# Reading an interface: a minibinder on a WXG100 family protein

## The target and its site

Q: What is the target?

A: It is a WXG100 family type VII secretion target from Streptomycetaceae, possibly one domain of a longer protein. Proteins of this family are small, helical and linked to type VII secretion in bacteria.

Target sequence: MSDMGISVTYSGLTTAADGIGTSAQHIASHLEDVKQHVNRVVATWEGAAKEAYAPKQAEWNRHAAHLHETLLKVEKAVREAAEHYHHTDKRNADRWR

Q: What does the site look like?

A: It is almost entirely helical, built from two stretches of the target: roughly T9 to V38, and Y53 to Y85. Greasy residues such as I20, I27, V34, L67, L71 and V74 run through it. Among them sit polar and aromatic ones: S23, H26, H30, W60, H63 and H66. K56, E59 and K73 add charge.

Q: What is the binder at the outset?

A: It is a 63-residue minibinder with two helices joined by a short loop around positions 30 to 32. Helix 1 lies mainly along the first stretch of the target and also reaches L71. Helix 2 lies mainly along the second.

Starting design: MSISEEIAEILEKVLNEELDKIEKRLNGSDLFEEVREEANAILKYARKLKESLIKNLKDILDK

Structure prediction before any mutation:
Amino acid sequence: MSDMGISVTYSGLTTAADGIGTSAQHIASHLEDVKQHVNRVVATWEGAAKEAYAPKQAEWNRHAAHLHETLLKVEKAVREAAEHYHHTDKRNADRWR
Amino acid sequence: MSISEEIAEILEKVLNEELDKIEKRLNGSDLFEEVREEANAILKYARKLKESLIKNLKDILDK
Repeated sequence: MSDMGISVTYSGLTTAADGIGTSAQHIASHLEDVKQHVNRVVATWEGAAKEAYAPKQAEWNRHAAHLHETLLKVEKAVREAAEHYHHTDKRNADRWR
Repeated sequence: MSISEEIAEILEKVLNEELDKIEKRLNGSDLFEEVREEANAILKYARKLKESLIKNLKDILDK
């Protein structure tokens, strides 16, 4: 069996993991943009309406962070798969040399 | 046509575009089937979180 085939799979999986991470970061950036926009809108509100939204904004922000963290778990799963291929290839080469 | 509906629709569109990119990369990868299934389950949960975020954003902005 050629080690070149395993090396291509590792490179392909790490490239996919990098792309997933990029998309996760794009999502985090969009969520942050919306957070800042909401802050600007709420800053123009007065009285009880403004005070009622502070906990709702905090909850939204926490859930937005949770979405980003969840997507990072998808990236991690792909990257760990790539690492298992890499370790398997290296260990086998060492044993048969 | 409220401002909150426009913001939520724009956010949902861009989030779906990025989630679709993640899904394409995941499913186009040379992963063991068990890993692909686990990663897709996590992504499905992420899509449910996105739906909740959009709904809650509309609730925040409509007041």

Q: How should the results be read?

A: Structures and outcomes here are all computed, and none is a laboratory finding. Each mutant is compared with the reference, meaning the best design so far.

## The loop and the helix faces beside it

Q: Is I to F at position 22 with D to Q at position 30 an upgrade over the reference for binding?

A: No, it's a large predicted downgrade, and the reference stays. Binder I22 sits in helix 1 against target I20, S23 and L71, while D30 in the loop touches T9. With both substitutions, the model finds no clear placement for either new side chain. Phenylalanine is bulkier than isoleucine and may not fit there, but the pair is not separated.

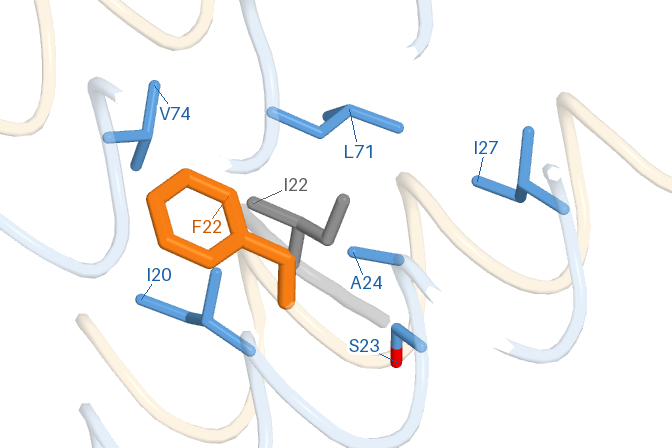
Close-up of I22F, with the old side chain in gray, the new one in orange and target residues including I20, S23 and L71 in blue. Here and below, any dashes link polar atoms that lie close in one sampled model; the discussion ignores those that don't recur across predictions.

Q: Where does the mutant with D to K at position 30 and I to W at position 42 land relative to the reference?

A: Far above it, by prediction, so both substitutions are carried forward. In helix 2, I42 lies on target T70 and V74; W42 lies on T70 and K73 instead. In the loop, K30 makes only light contact with T9, L13 and Y85. Tryptophan's broad aromatic surface may help, though the gain belongs to the pair.

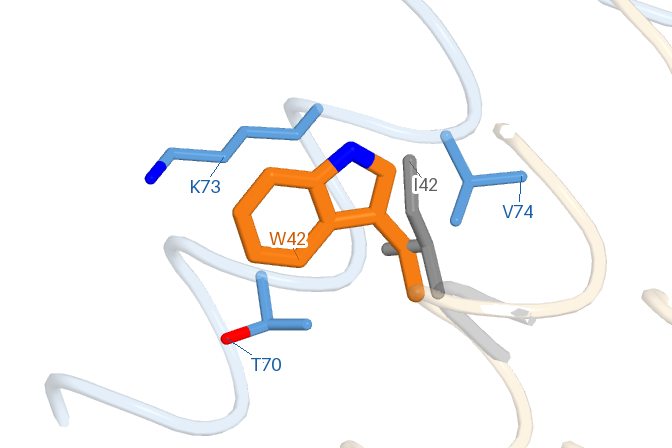
Close-up of I42W beside target residues T70, K73 and V74.

Q: Relative to the reference, is the mutant with E to K at position 18 and L to A at position 31 a tighter or a looser binder?

A: Much looser, by prediction, and the reference is kept. Binder E18 hydrogen-bonds to target S23 and H26 and also touches I27. Binder L31, in the loop, rests on target L13 and V78. Neither replacement settles into a reliable position. Alanine offers far less greasy surface than leucine, which may be part of the loss.

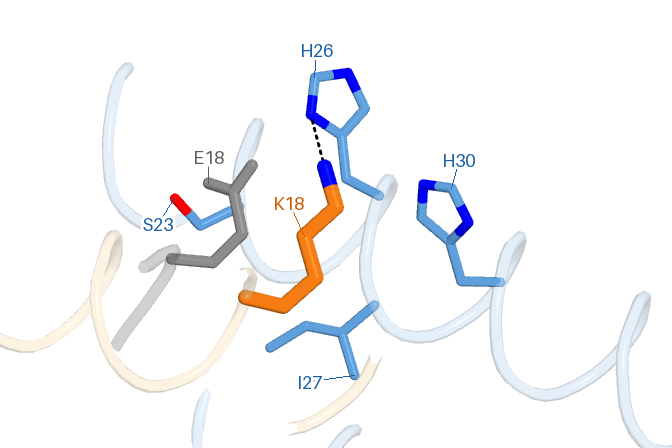
Close-up of E18K near target residues S23, H26, I27 and H30.

Q: If it isn't too much trouble, could you let me know whether K to G at position 30 with L to I at position 49 is likely to hurt the interaction with the target?

A: Yes, it likely hurts it, and neither substitution is kept. Binder I49 holds the contacts L49 makes with target H66 and L67, and adds H63. G30 keeps only a faint touch on T9, losing L13 and Y85. Glycine has no side chain to reach across with, a possible reason for the decline.

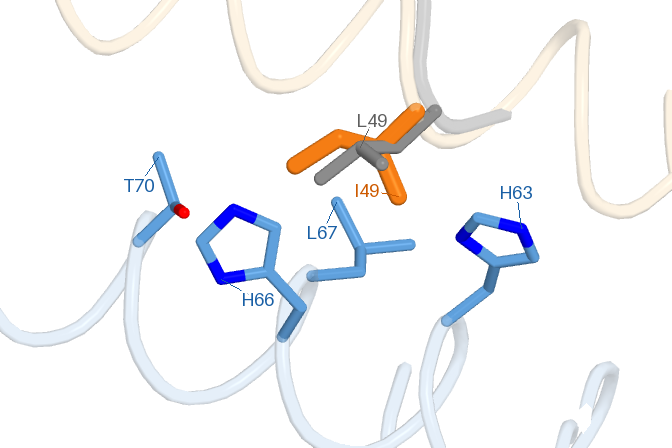
Close-up of L49I with target residues H63, H66, L67 and T70.

Q: What would you expect if R to H at position 25 and W to F at position 42 were applied to the binder?

A: Expect much weaker binding, likely; the reference stands. Binder R25, near the end of helix 1, covers target G19 and I20, and W42 covers T70 and K73. The model cannot place either replacement with confidence. Both are smaller than the residues they replace, so lost reach is a plausible cause.

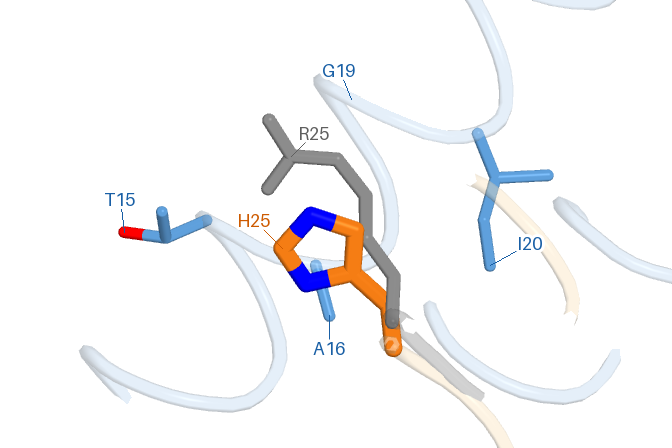
Close-up of R25H, the variant laid onto the earlier design's pose, with target residues T15, A16, G19 and I20.

## Around W60, and back to the end of helix 1

Q: Could E to L at position 18 with L to F at position 53 cost the binder some of its grip on the target?

A: Yes, the predicted grip loosens greatly, and the reference is unchanged. E18 hydrogen-bonds to target S23 and H26. L53, in helix 2, lies among W60, H63, A64 and L67, and its backbone hydrogen-bonds to W60. The mutant has no dependable modelled interface at either position. Phenylalanine may be too bulky for that setting.

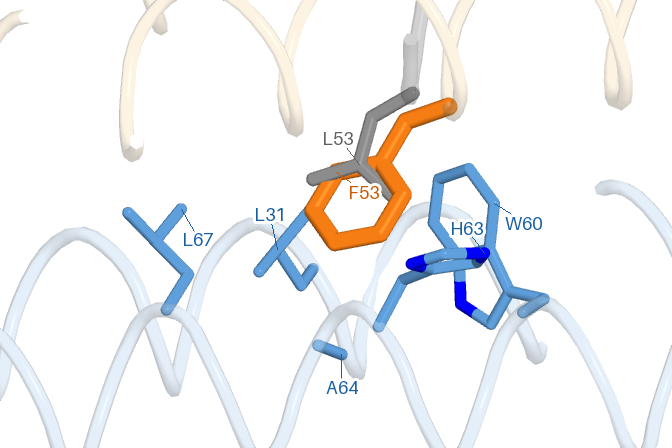
Close-up of L53F among target residues L31, W60, H63, A64 and L67.

Q: Is L to Q at position 53 with N to L at position 56 an upgrade over the reference?

A: Yes, it's a predicted upgrade, and both substitutions join the reference. Q53 gives up target A64 and L67 but touches L31, W60 and H63, and its side chain hydrogen-bonds to the backbone of W60. N56 only grazes W60 and H63, whereas L56 rests firmly on E59 and W60. Leucine's greasy surface beside W60 may contribute. Elsewhere, binder L15 gains H30 and L49 gains T70, while binder L31 loses V78.

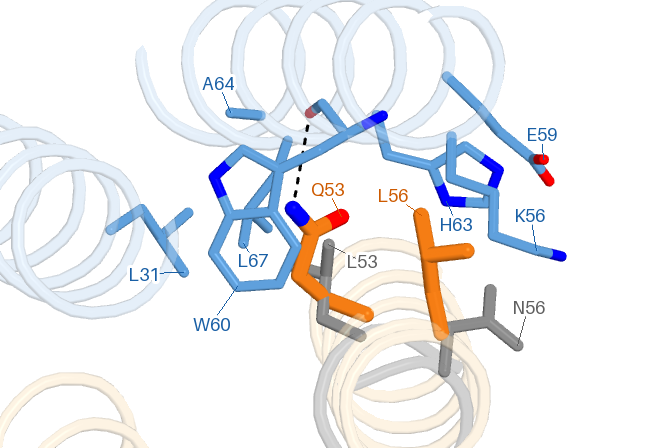
Close-up of L53Q and N56L near target residues L31, E59, W60 and H63.

Q: On this new reference, where does the mutant with R to H at position 25 and W to F at position 42 land?

A: Far below it, by prediction, so neither is adopted. R25 now touches target A16, G19 and I20; H25 keeps only A16. F42 trades K73 for T70, L71 and V74. Binder F32 also loses Y85, L49 loses T70 and Q53 loses L31. Histidine's shorter reach fits the lost contacts at position 25, though the pair is still tested together.

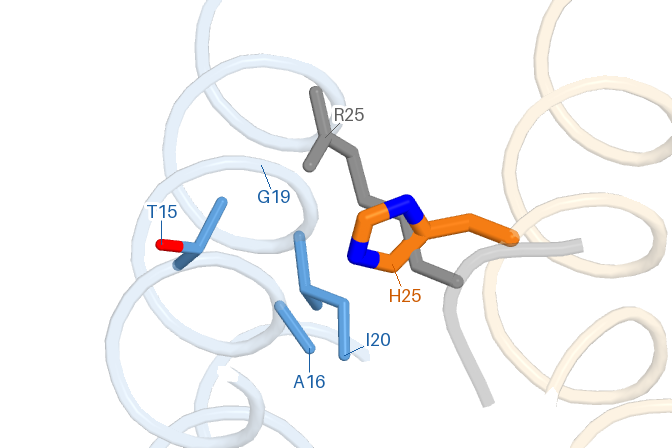
Close-up of R25H with target residues T15, A16, G19 and I20.

## Along both helices

Q: Relative to the reference, is the mutant with V to K at position 14 and V to T at position 35 a tighter or a looser binder?

A: Tighter, by prediction, and both substitutions are carried forward. In helix 1, V14 and K14 alike rest on target H30. Early in helix 2, V35 touches A81, while T35 touches A77. These small shifts do not explain the gain.

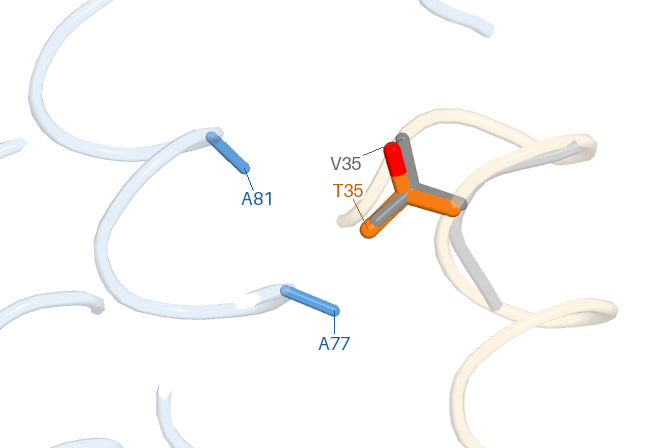
Close-up of V35T with target residues A77 and A81.

Q: If it isn't too much trouble, could you let me know whether K to L at position 14 with E to S at position 33 is likely to hurt the interaction?

A: No, the predicted interaction stays about the same, and the reference is retained. L14 rests on target H30 just as K14 does. Position 33 has no lasting target contact before or after. Lysine's positive charge therefore seems unnecessary at position 14.

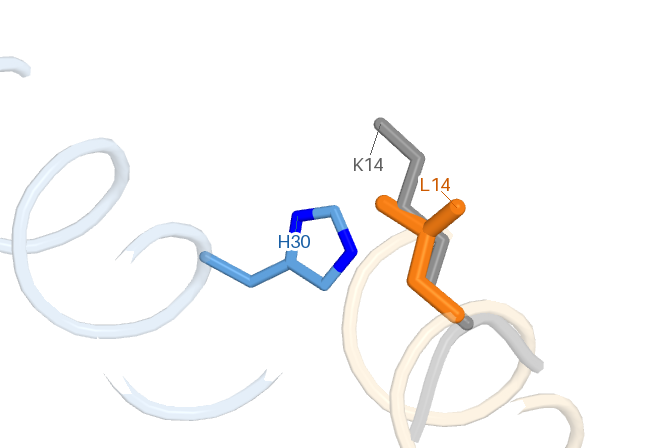
Close-up of K14L beside target residue H30.

Q: What would you expect if E to M at position 18 and Y to L at position 45 were applied to the binder?

A: Expect far weaker binding, likely; the reference stays. M18 keeps target H26 and I27 but loses S23 and the hydrogen bonds to S23 and H26. In helix 2, Y45 hydrogen-bonds to H66 and lies on H66 and T70; L45 keeps only T70. Leucine's side chain cannot hydrogen-bond, a possible part of the loss.

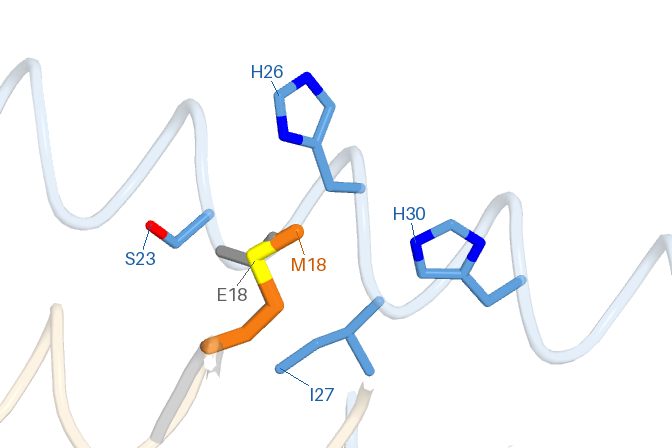
Close-up of E18M near target residues S23, H26, I27 and H30.

Q: Could L to K at position 15 with L to W at position 61 cost the binder some of its grip?

A: Yes, the predicted grip loosens greatly, and neither is kept. L15 sits in helix 1 against target I27 and H30, and L61 near the end of helix 2 against V38. The model gives no trustworthy position for the replacements. Putting a charge beside greasy I27 is a likely problem.

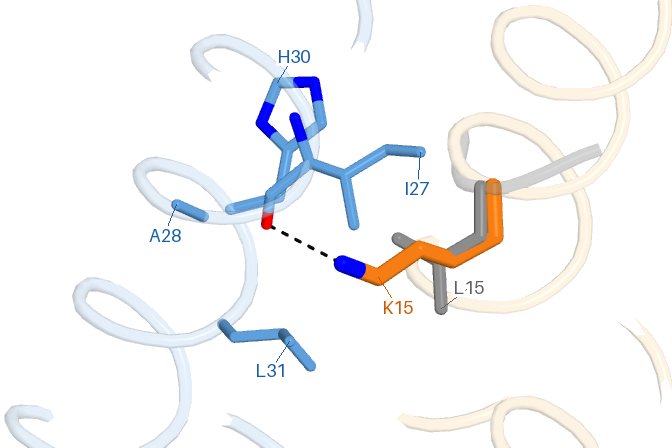
Close-up of L15K with target residues I27, A28, H30 and L31.

## The end of helix 1, the loop and nearby positions

Q: Is R to K at position 25 with F to S at position 32 an upgrade over the reference?

A: No, it's a sideways move by prediction, and the reference is retained. K25 keeps R25's contacts with target A16, G19 and I20. In the loop, S32 loses F32's contact with Y85. Lysine resembles arginine in length and positive charge, which may be why position 25 accepts it.

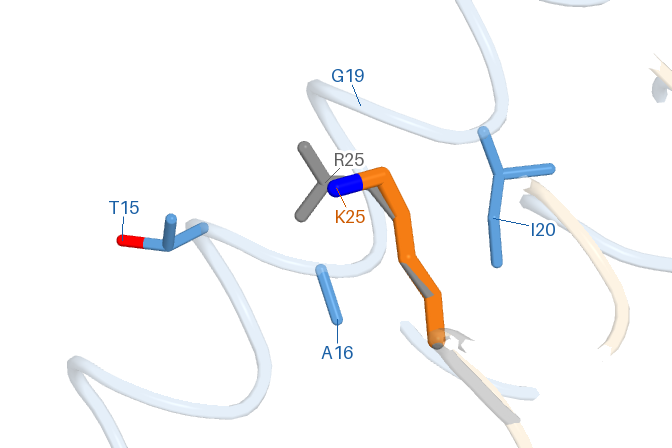
Close-up of R25K with target residues T15, A16, G19 and I20.

Q: Where does the mutant with K to Y at position 30 and E to R at position 33 land relative to the reference?

A: About on par, by prediction, so the reference remains. Y30 rests on target Y85, where K30 only brushes T9, L13 and Y85. Position 33 still has no stable contact. The added aromatic contact brings no clear predicted benefit.

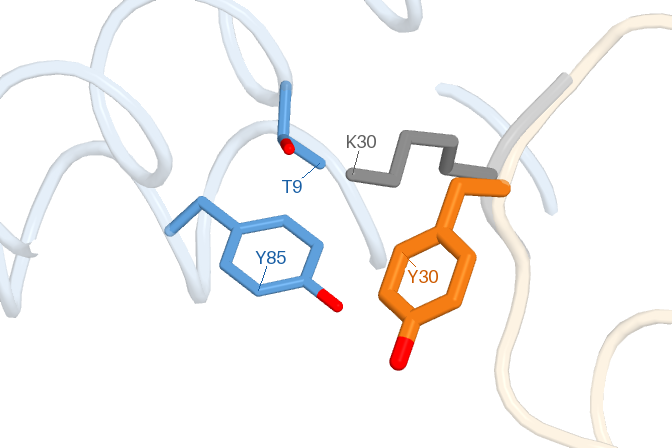
Close-up of K30Y with target residues T9 and Y85.

Q: Relative to the reference, is the mutant with L to Y at position 26 and S to Y at position 52 a tighter or a looser binder?

A: Neither; predicted affinity roughly matches the reference, which is kept. Y26 keeps L26's contact with target V74 and adds I20. S52 scarcely meets H63, while Y52 rests on E59 and H63 and hydrogen-bonds to E59. Binder E38 gains A77, and R25 loses A16. The contacts do not explain why these additions bring no gain.

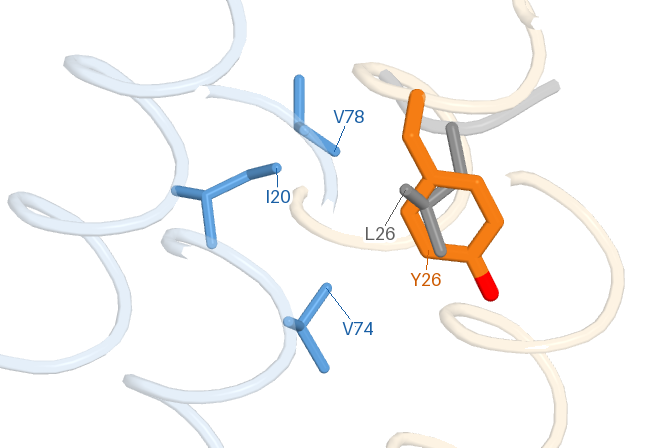
Close-up of L26Y with target residues I20, V74 and V78.

## Helix 1, from its start to its end

Q: If it isn't too much trouble, could you let me know whether I to A at position 7 with R to M at position 25 is likely to hurt the interaction?

A: Yes, it likely hurts it, and the reference stands. Position 7 has no steady contact with either residue. M25 still touches target A16, G19 and I20, but binder F32 loses Y85. Methionine lacks arginine's positive charge, which may matter even where the contacts look alike.

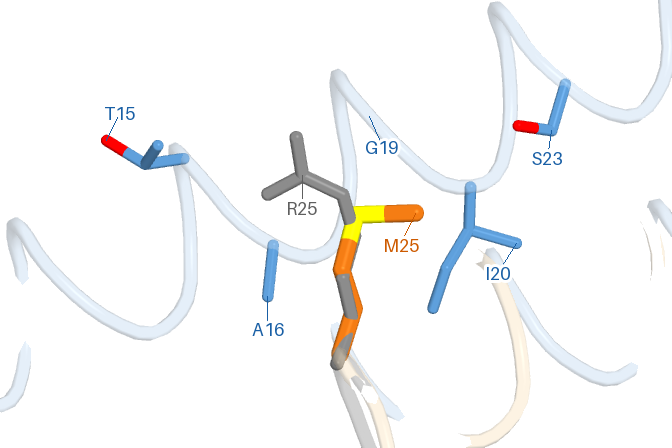
Close-up of R25M with target residues T15, A16, G19, I20 and S23.

Q: What would you expect if R to T at position 25 and L to R at position 26 were applied to the binder?

A: Expect much weaker binding, likely; neither is adopted. T25 keeps target A16 and I20 but loses G19. R26 loses L26's contact with V74. T35 gains A81 and E38 gains A77, while F32 loses Y85. A charged side chain suits greasy V74 poorly, a possible factor.

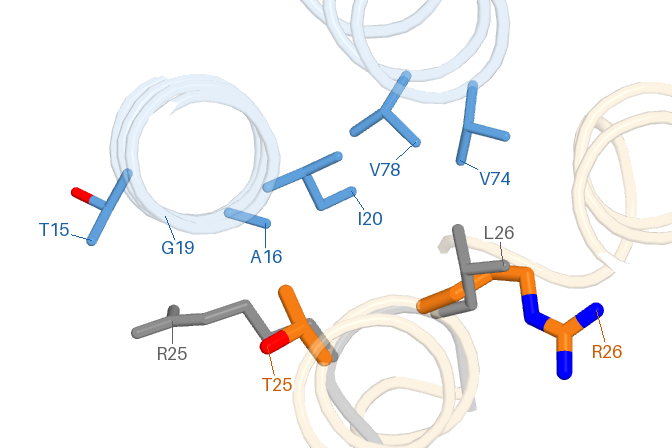
Close-up of R25T and L26R with target residues A16, G19, I20 and V74.

Q: Could L to K at position 15 with T to S at position 35 cost the binder some of its grip?

A: Yes, the predicted grip loosens greatly, and the reference is unchanged. K15 leaves target I27 and H30 for L31, and S35 swaps A77 for a faint touch on A81. I7 gains H37, but I22 loses L71 and Q53 loses its hydrogen bond to the backbone of W60. Lysine's charge is again a poor match for I27.

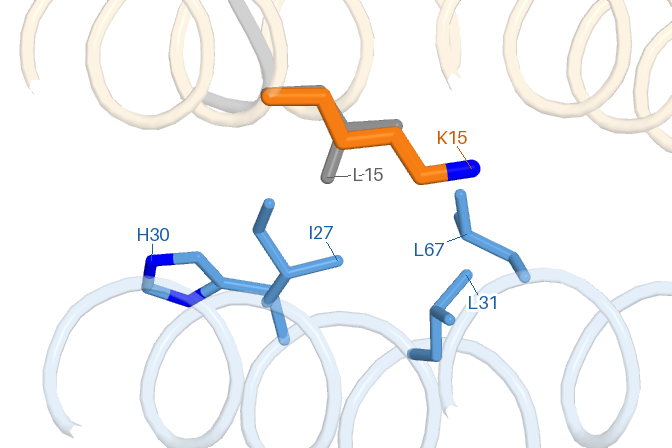
Close-up of L15K with target residues I27, H30, L31 and L67.

Q: Is E to L at position 18 with F to D at position 32 an upgrade over the reference?

A: No, it's about a sideways move by prediction, and the reference is retained. L18 keeps the contacts with target S23, H26 and I27 but loses the hydrogen bonds to S23 and H26. D32 loses Y85, and L15 loses H30. Leucine's greasy contact may make up for the missing hydrogen bonds.

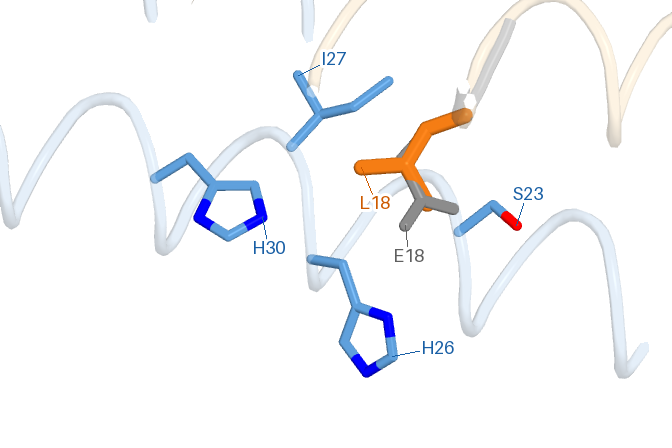
Close-up of E18L with target residues S23, H26, I27 and H30.

Q: Which design is best overall?

A: It is the reference carrying V14K, D30K, V35T, I42W, L53Q and N56L, predicted to bind far better than the starting design.

Final design: MSISEEIAEILEKKLNEELDKIEKRLNGSKLFEETREEANAWLKYARKLKESQIKLLKDILDK

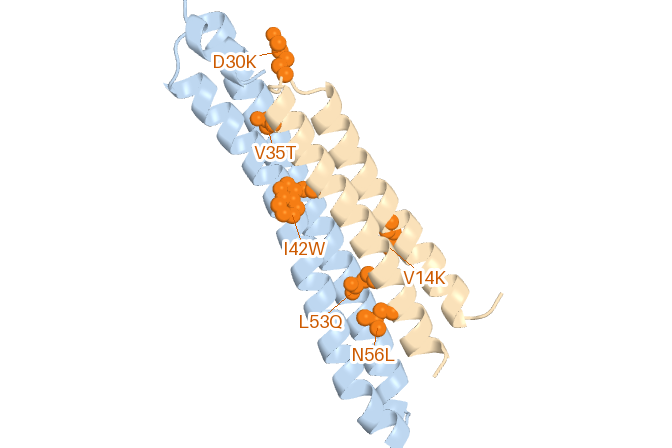
The whole final complex, with the target in pale blue, the binder in pale orange and the side chains that differ from the start as orange spheres.

## What this target wants from a binder

Q: Which positions carry the interface, and what does each need?

A: In helix 1, the predictions favor a greasy residue at position 15, facing target I27 and H30: both mutants with lysine there fall far behind, though each has a partner substitution. Position 25 favors a long, positively charged side chain over A16, G19 and I20. Lysine is tolerated, while the mutants with histidine, methionine or threonine all do worse, again in pairs. Position 26 accepts leucine or tyrosine against V74; arginine there appears in a much weaker pair.

In helix 2, the predictions favor tryptophan at 42 near T70 and K73, and the pair of glutamine at 53 and leucine at 56 around W60. Tyrosine at 45, bonded to H66, is worth keeping, although its one replacement is not tested alone.

Q: Where is there freedom, and what is best avoided?

A: Position 14 accepts lysine or leucine against H30. Position 32 tolerates serine or aspartate despite losing Y85, and position 33 tolerates changes away from the target. Position 18 accepts leucine in one pair, so its hydrogen bonds seem dispensable; lysine, methionine and an earlier leucine there appear only in much weaker pairs whose partners may be to blame. Position 30 accepts lysine or tyrosine, with glycine a doubtful choice.

The predictions advise against charge facing I27, short side chains at position 25 and added bulk at positions 22 or 53, the last two positions resting on one paired mutant each. They also caution that extra contacts alone need not mean better predicted binding.